An aspartate in the C-terminal loop of the target, flanked by valine and leucine, placed a negative charge within a greasy patch of the binding site. The target was an (S)-ureidoglycine aminohydrolase cupin domain-containing protein from Aspergillus, and the binder was a 69-residue helical minibinder. All structures and changes in binding described here were computed, not measured.

Target sequence: MAPSTPNLQGSGSPASIPYGPYTSFPWEPLPEYGGSKSVIYRSEDGKIVAAAATESGTATLTYPCDEFFYVTAGWVKMNVHGGDHFVLNAGQFIYLKKGTTVDFEFGPEFANVAVFIDSNRVDLL

Starting binder: SELAYQEMKAELERLQRDQSPAVEVRRLVTKIEDWIAKNGTGDPNPNLLLTKARNYLKRVEKAEAEAAQ

The predicted pose of the binder on its target:
Amino acid sequence: MAPSTPNLQGSGSPASIPYGPYTSFPWEPLPEYGGSKSVIYRSEDGKIVAAAATESGTATLTYPCDEFFYVTAGWVKMNVHGGDHFVLNAGQFIYLKKGTTVDFEFGPEFANVAVFIDSNRVDLL
Amino acid sequence: SELAYQEMKAELERLQRDQSPAVEVRRLVTKIEDWIAKNGTGDPNPNLLLTKARNYLKRVEKAEAEAAQ
Repeated sequence: MAPSTPNLQGSGSPASIPYGPYTSFPWEPLPEYGGSKSVIYRSEDGKIVAAAATESGTATLTYPCDEFFYVTAGWVKMNVHGGDHFVLNAGQFIYLKKGTTVDFEFGPEFANVAVFIDSNRVDLL
Repeated sequence: SELAYQEMKAELERLQRDQSPAVEVRRLVTKIEDWIAKNGTGDPNPNLLLTKARNYLKRVEKAEAEAAQ
């Protein structure tokens, strides 16, 4: 089946759903995570952000909001402070709640897609 | 205040764009830490800016250490 023409400027309303290859959305540097980001959608009230990212090296974050992410390439080691440590490979997803502190170690060519929830215009990306 | 936050955010962006040395990034980290200590806010953005600056500082320090090897 031939793919539909992407809508890279969709508002999220029923008449204008954003969709398409995430590589076609704008990419910007993300130096604090050693990579790049592409924001696919921001809700008007600032509560929802959907994005793709590449990341490298190590980083630490205490979550200012919830995040769901799905690994599209590579792997990430995660050490959850006061909790679990594990590795996510491509094809796995995770849900992280506001207040969780994580140390990340990103593997070669790590990439993910994510939704940040109840971000309330937190200047995360 | 919102003005102070935006000034520190712009400073981080400038340091990243200019690829400034770790000493300059460390100076900004300290400035943000001092501001948060004095003003103590419920707003997550200053703390998040501090996190971003600390993650970036670690990368610059690593790069400088490797270049000095």

Binder helix 3 lay along the target's E32 loop, the T58 to L61 strand and the D123 loop, while helix 1 reached P31, E32 and D123. Each variant was made from, and compared with, the best design so far, called the parent sequence. All substitutions were in the binder.

## Variant 1: N47D and Q69S

Neither N47 in helix 3 nor the terminal Q69 had a steady target contact. For N47D with Q69S, predicted binding was much lower. The model could not place the binder reliably, a result the contacts did not explain.

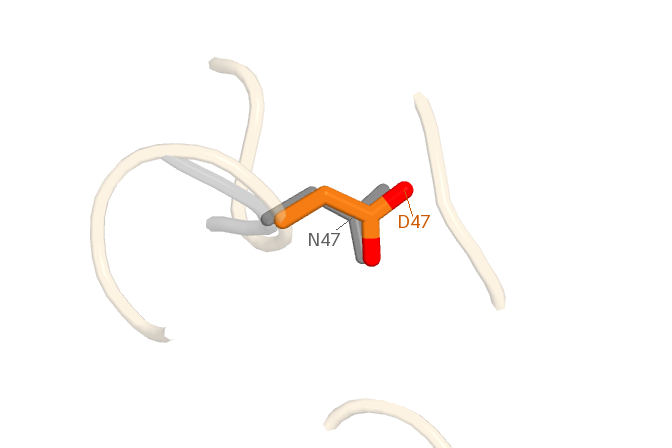
N47D, with no target residue near enough to draw; close-ups show the old side chain in gray, the new in orange and any target residues in blue. Dashes in these pictures mark polar contacts in a single prediction; the text goes by what most predictions agree on, which may be fewer bonds.

## Variant 2: L48F and R59Y

In helix 3, L48 rested against target D123 and L124. R59 lay along target E32, Y33 and G34 and hydrogen-bonded to the backbone of target E32, S56 and T58. Our model estimated that the pair sharply diminished binding. No dependable complex emerged. Tyrosine probably could not reproduce arginine's spread of hydrogen bonds, and phenylalanine may have been too bulky.

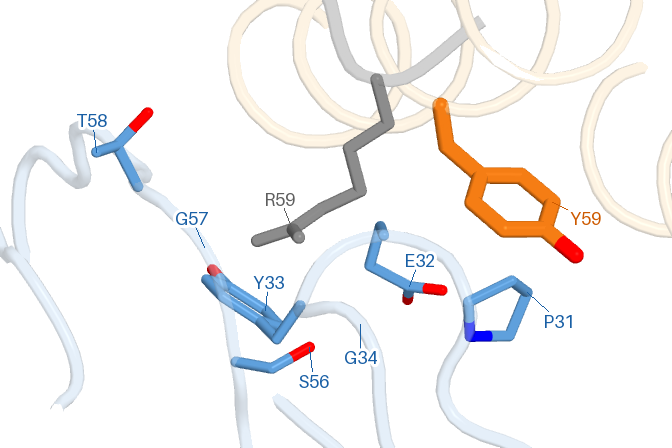
R59Y beside target P31 to G34 and S56 to T58.

## Variant 3: Q16N and T51F

Q16 in helix 1 touched target P31 and hydrogen-bonded to E32, while T51 in helix 3 met target L61. Relative to the parent sequence, predicted binding deteriorated greatly. The binder's position became uncertain. The shorter asparagine may have fallen short of the loop, or the phenyl ring may have crowded the strand.

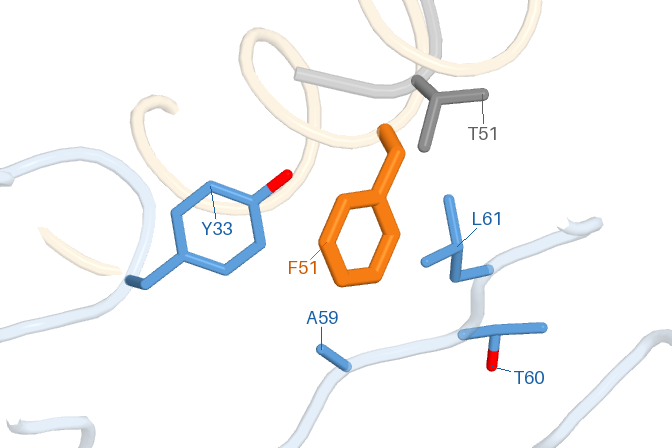
T51F beside target Y33, A59, T60 and L61.

## Variant 4: N45S and L48Y

N45, early in helix 3, contacted target V122 and D123 and hydrogen-bonded to the D123 backbone; L48 sat against D123 and L124. According to the structural model, the substitutions strongly decreased binding. No reliable arrangement was found, perhaps because both disturbed the hold on the same target loop.

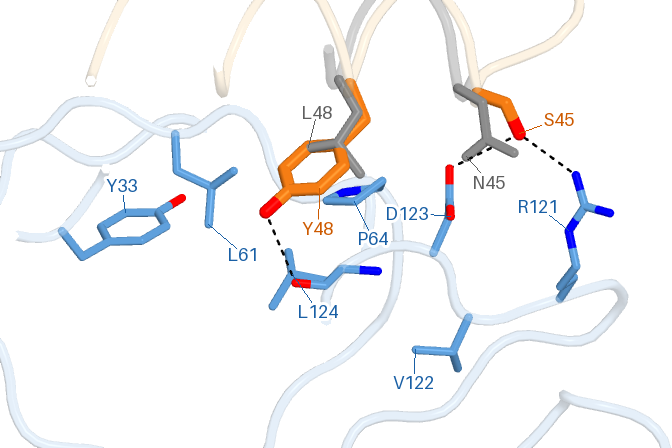
L48Y and N45S near target L61, P64 and R121 to L124.

## Variant 5: N45L and L48F

The same two residues facing the target's D123 loop were replaced, this time with purely hydrophobic side chains. The computed verdict was greatly reduced binding. The docking was again unresolved. Leucine has no side-chain hydrogen-bonding group, and an aromatic ring at binder position 48 was once more a possible obstacle.

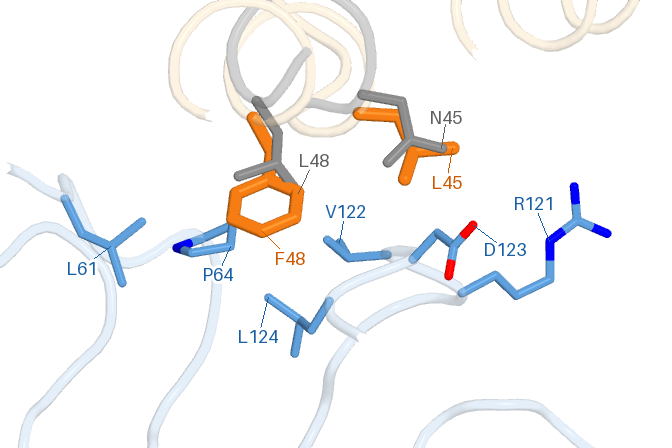
L48F and N45L near target L61, P64 and R121 to L124.

## Variant 6: K58S and R59N

Binder K58 hydrogen-bonded to target T58, and its neighbor R59 linked the target's E32 loop to S56 and T58. For these substitutions, predicted binding was far lower. No trustworthy complex was obtained. Both replacements were polar but short, suggesting that polarity without reach was insufficient here.

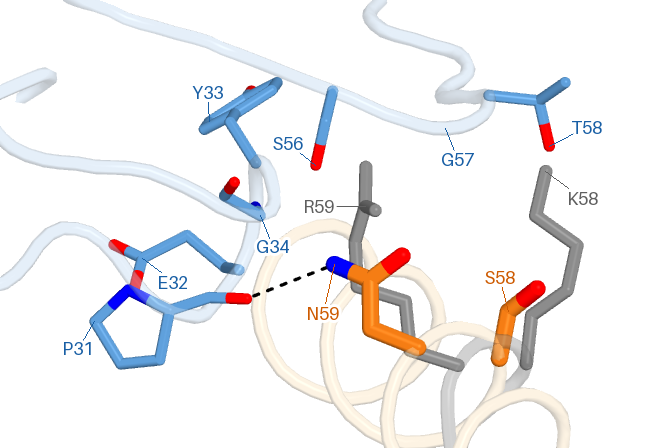
R59N and K58S beside target P31 to G34 and S56 to T58.

## Variant 7: Q16Y

Q16 lay against target P31 and hydrogen-bonded to E32. Our model estimated that Q16Y boosted binding, and the variant became the parent sequence. Y16 kept the P31 contact, though not the hydrogen bond in this structure. Aromatic rings stack well on proline, which plausibly accounted for the gain.

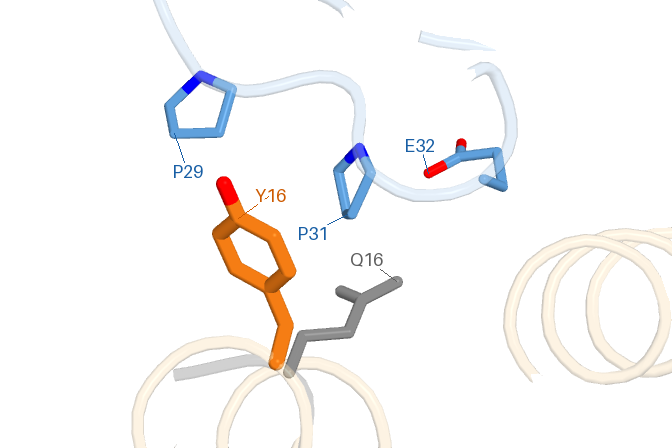
Q16Y beside target P29, P31 and E32.

## Variant 8: K52R and Y56L

In helix 3, K52 touched target E32 and hydrogen-bonded to the D123 backbone, while Y56 covered target P31 and E32. Relative to the parent sequence, predicted binding deteriorated severely. The binder had no well-defined placement. Arginine preserved the charge but may have fitted poorly between the two loops, and leucine lacked tyrosine's flat face.

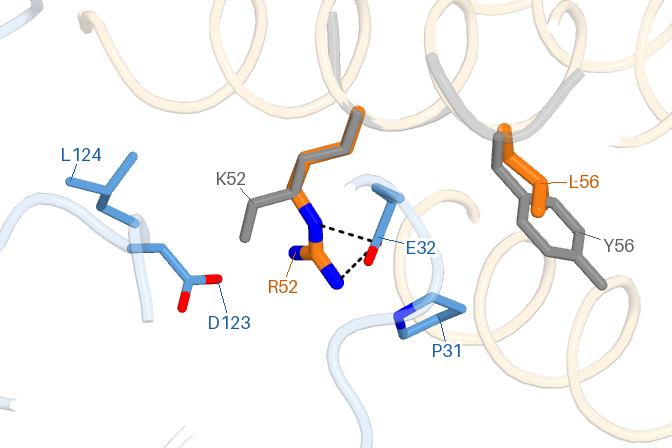
K52R and Y56L near target P31, E32, D123 and L124.

## Variant 9: K52R and R59I

K52 bridged target E32 and D123, and R59 bonded to the backbone of target E32, S56 and T58. According to the structural model, the pair greatly decreased binding. No dependable complex formed. Isoleucine's side chain cannot donate hydrogen bonds, although K52R may also have contributed.

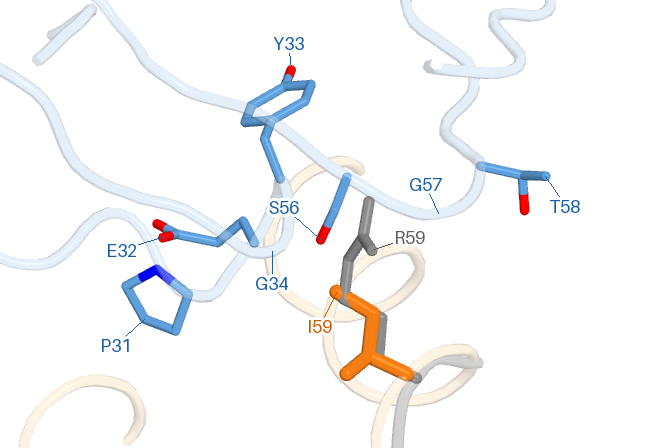
R59I beside target P31 to G34 and S56 to T58.

## Variant 10: Y16Q and P44A

Y16 rested on target P31, and P44, at the start of helix 3, only grazed target V122. The computed verdict was much reduced binding. The model could not settle on a placement. Restoring glutamine presumably gave back the earlier gain, but the starting binder had docked with Q16, so losing the rigid proline may have mattered too.

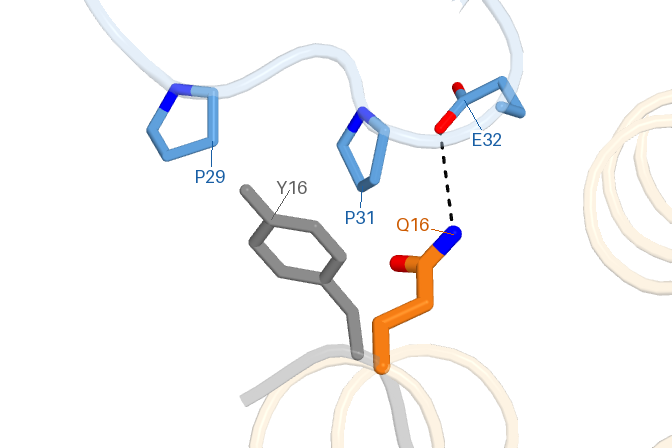
Y16Q beside target P29, P31 and E32.

## Variant 11: Y16M

Y16, with its contact to target P31, was replaced alone. For Y16M, predicted binding was lower. M16 still touched P31, but binder N45 lost its contact with target V122. Both methionine and glutamine trailed tyrosine, suggesting that the ring mattered more than hydrophobicity alone.

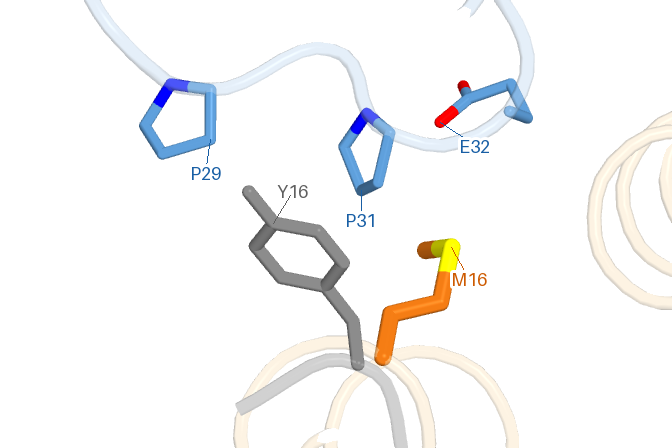
Y16M beside target P29, P31 and E32.

## Variant 12: K52Y and R59H

K52 and R59 both touched target E32 and hydrogen-bonded to target backbone. Our model estimated that replacing them sharply diminished binding. The resulting arrangement was unreliable. Two long, flexible cations had given way to stiffer, largely neutral rings, probably a poor match for this acidic surface.

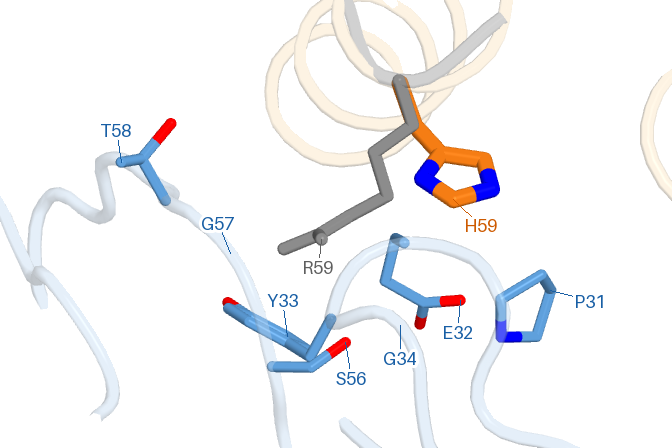
R59H, with the variant laid onto the earlier design's pose, beside target P31 to G34 and S56 to T58.

## Variant 13: L48V and K58Q

In the parent sequence, L48 contacted target P64 and L124, while binder K58 only brushed target T58, A59 and T60. Predicted binding improved relative to that design, and both substitutions were carried forward. V48 kept the same partners with less bulk, and Q58 hydrogen-bonded to the backbone of target T58. An amide suits an exposed strand edge, but either change could have produced the gain.

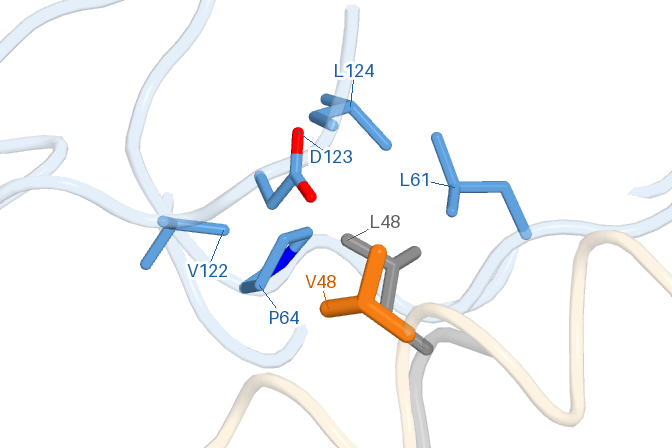
L48V near target L61, P64 and V122 to L124.

## Variant 14: A10R and G42A

Neither A10 in helix 1 nor the loop residue G42 made a steady target contact. According to the structural model, the substitutions increased binding, and both joined the parent sequence. The new side chains also had no lasting target partners, so the contacts offered no explanation.

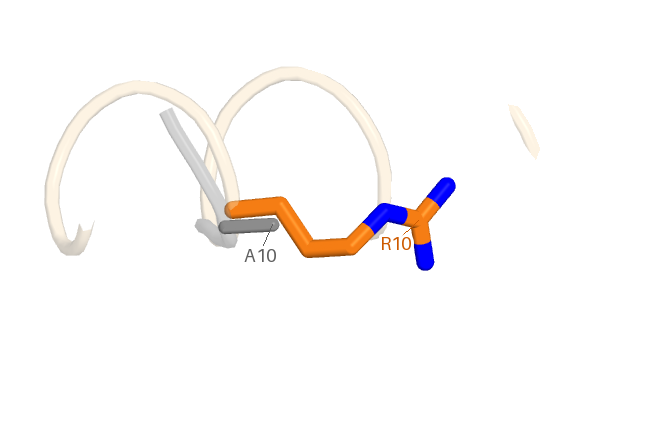
A10R, with no target residue near enough to draw.

## Variant 15: Y56R and R59K

Binder Y56 covered target P31 and E32, and R59 lay along E32 to G34, bonding to nearby backbone. The computed verdict was greatly reduced binding. No convincing complex was found despite the added positive charge near E32. The tyrosine ring, arginine's forked hydrogen-bonding tip, or both may have mattered more than charge.

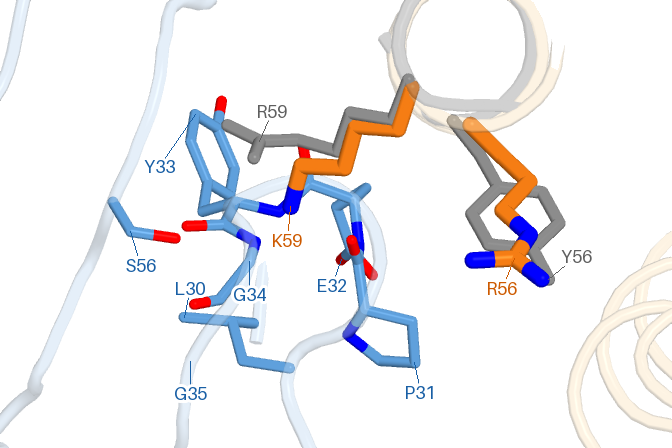
R59K and Y56R, with the variant laid onto the earlier design's pose, near target L30 to G35 and S56.

## Variant 16: K9I and Q58R

K9 in helix 1 formed a salt bridge with target D123, and binder Q58 hydrogen-bonded to both the backbone and side chain of target T58. For this pair, predicted binding was far lower. The binder could not be placed with confidence. Isoleucine could not pair with the aspartate, and arginine may have suited the strand less well than the amide.

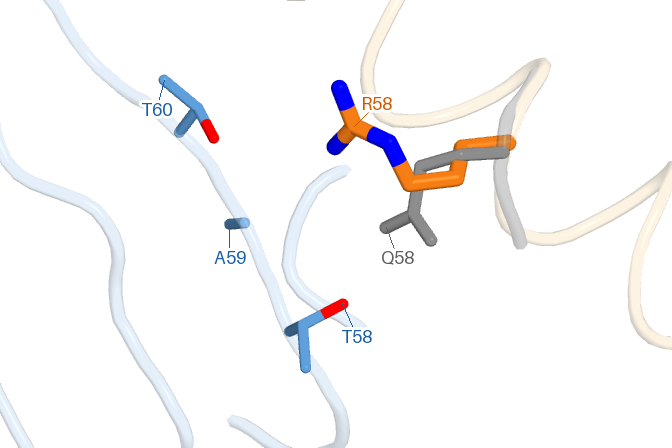
Q58R beside target T58, A59 and T60.

## Variant 17: T51F and R59L

T51 touched target L61, and R59 bonded to the backbone of target E32, S56 and T58. Our model estimated that the substitutions strongly diminished binding. The docking was indeterminate. Both positions had featured in earlier losses, so crowding by phenylalanine and the loss of arginine's hydrogen bonds each remained plausible.

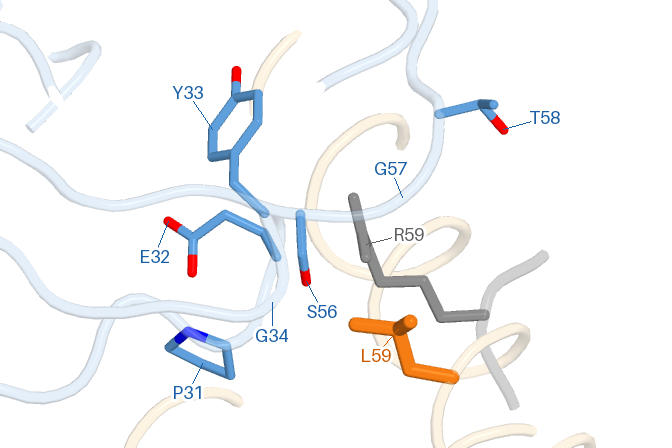
R59L beside target P31 to G34 and S56 to T58.

## Variant 18: N47P and T51S

N47 had no steady target partner, and T51 rested against target L61. Relative to the parent sequence, predicted binding improved, and both substitutions were retained. P47 remained out of steady contact, S51 only skimmed target T60 and L61, and binder N45 no longer touched target V122. The contacts did not explain the gain, though proline may have stiffened the start of helix 3, or serine may have eased its fit.

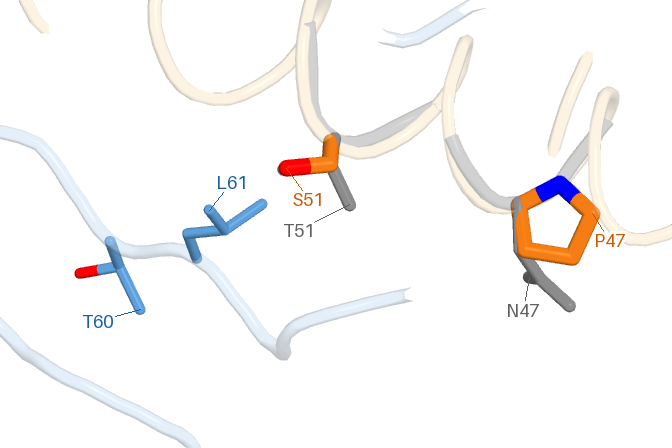
T51S and N47P, with target T60 and L61.

## Variant 19: Y5F and P44L

Y5 in helix 1 hydrogen-bonded to target D123, and P44 sat against target V122. According to the structural model, the pair greatly decreased binding. F5 had no steady contact, and L44 merely grazed D123. The K9 salt bridge and the bonds from N45 and K52 to the D123 backbone disappeared, although N45 gained one to its side chain. Removing the hydroxyl or the proline apparently unsettled the network around this aspartate.

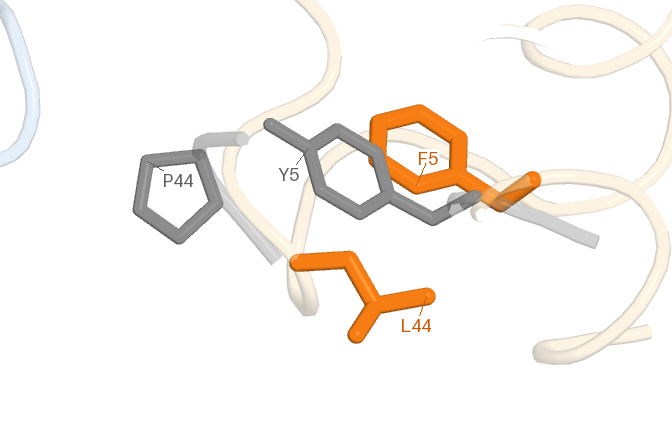
P44L and Y5F, with the old binder laid onto the new pose and no target residue near enough to draw.

## Final design

Variant 18 was the best overall, carrying A10R, Q16Y, G42A, N47P, L48V, T51S and K58Q. Its predicted binding was far better than that of the starting binder, and its interface was modelled with confidence. In this structure, Y16 also hydrogen-bonded to target E32.

Final binder: SELAYQEMKRELERLYRDQSPAVEVRRLVTKIEDWIAKNGTADPNPPVLLSKARNYLQRVEKAEAEAAQ

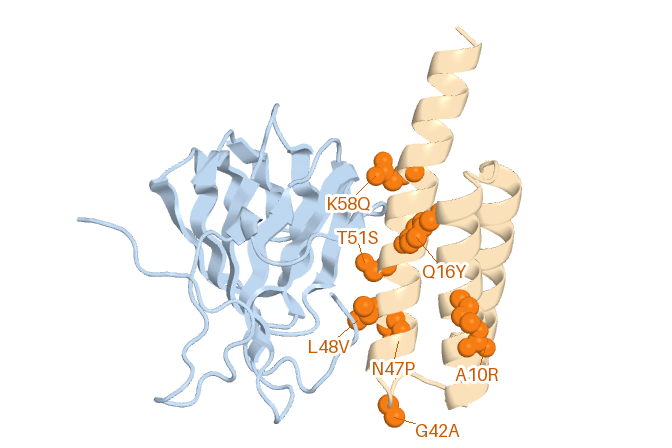
The final complex, with the target in pale blue, the binder in pale orange and side chains that differ from the start as orange spheres.

## What the predictions favored

At target D123, the predictions favored a polar network from the binder: the Y5 hydroxyl and K9 charge toward the carboxylate, and N45 and K52 toward the backbone. Beside these, compact hydrophobic residues sufficed, with binder P44 on target V122 and binder V48 on target P64 and L124.

At target P31 and E32, the favored binder side chains were tyrosines at positions 16 and 56, together with R59, which lay along target E32 to G34 and bonded to the target S56 backbone. Along the strand, neutral amides served: binder Q58 bonded to target T58, and binder N55, never varied, to the backbone of target T60.

The predictions argued against aromatic bulk at binder positions 48 and 51, against replacing K52 or R59 even with another cation, and against stripping polar groups from around target D123. Only the preference for Y16 was isolated by single substitutions; the others were inferred from paired changes.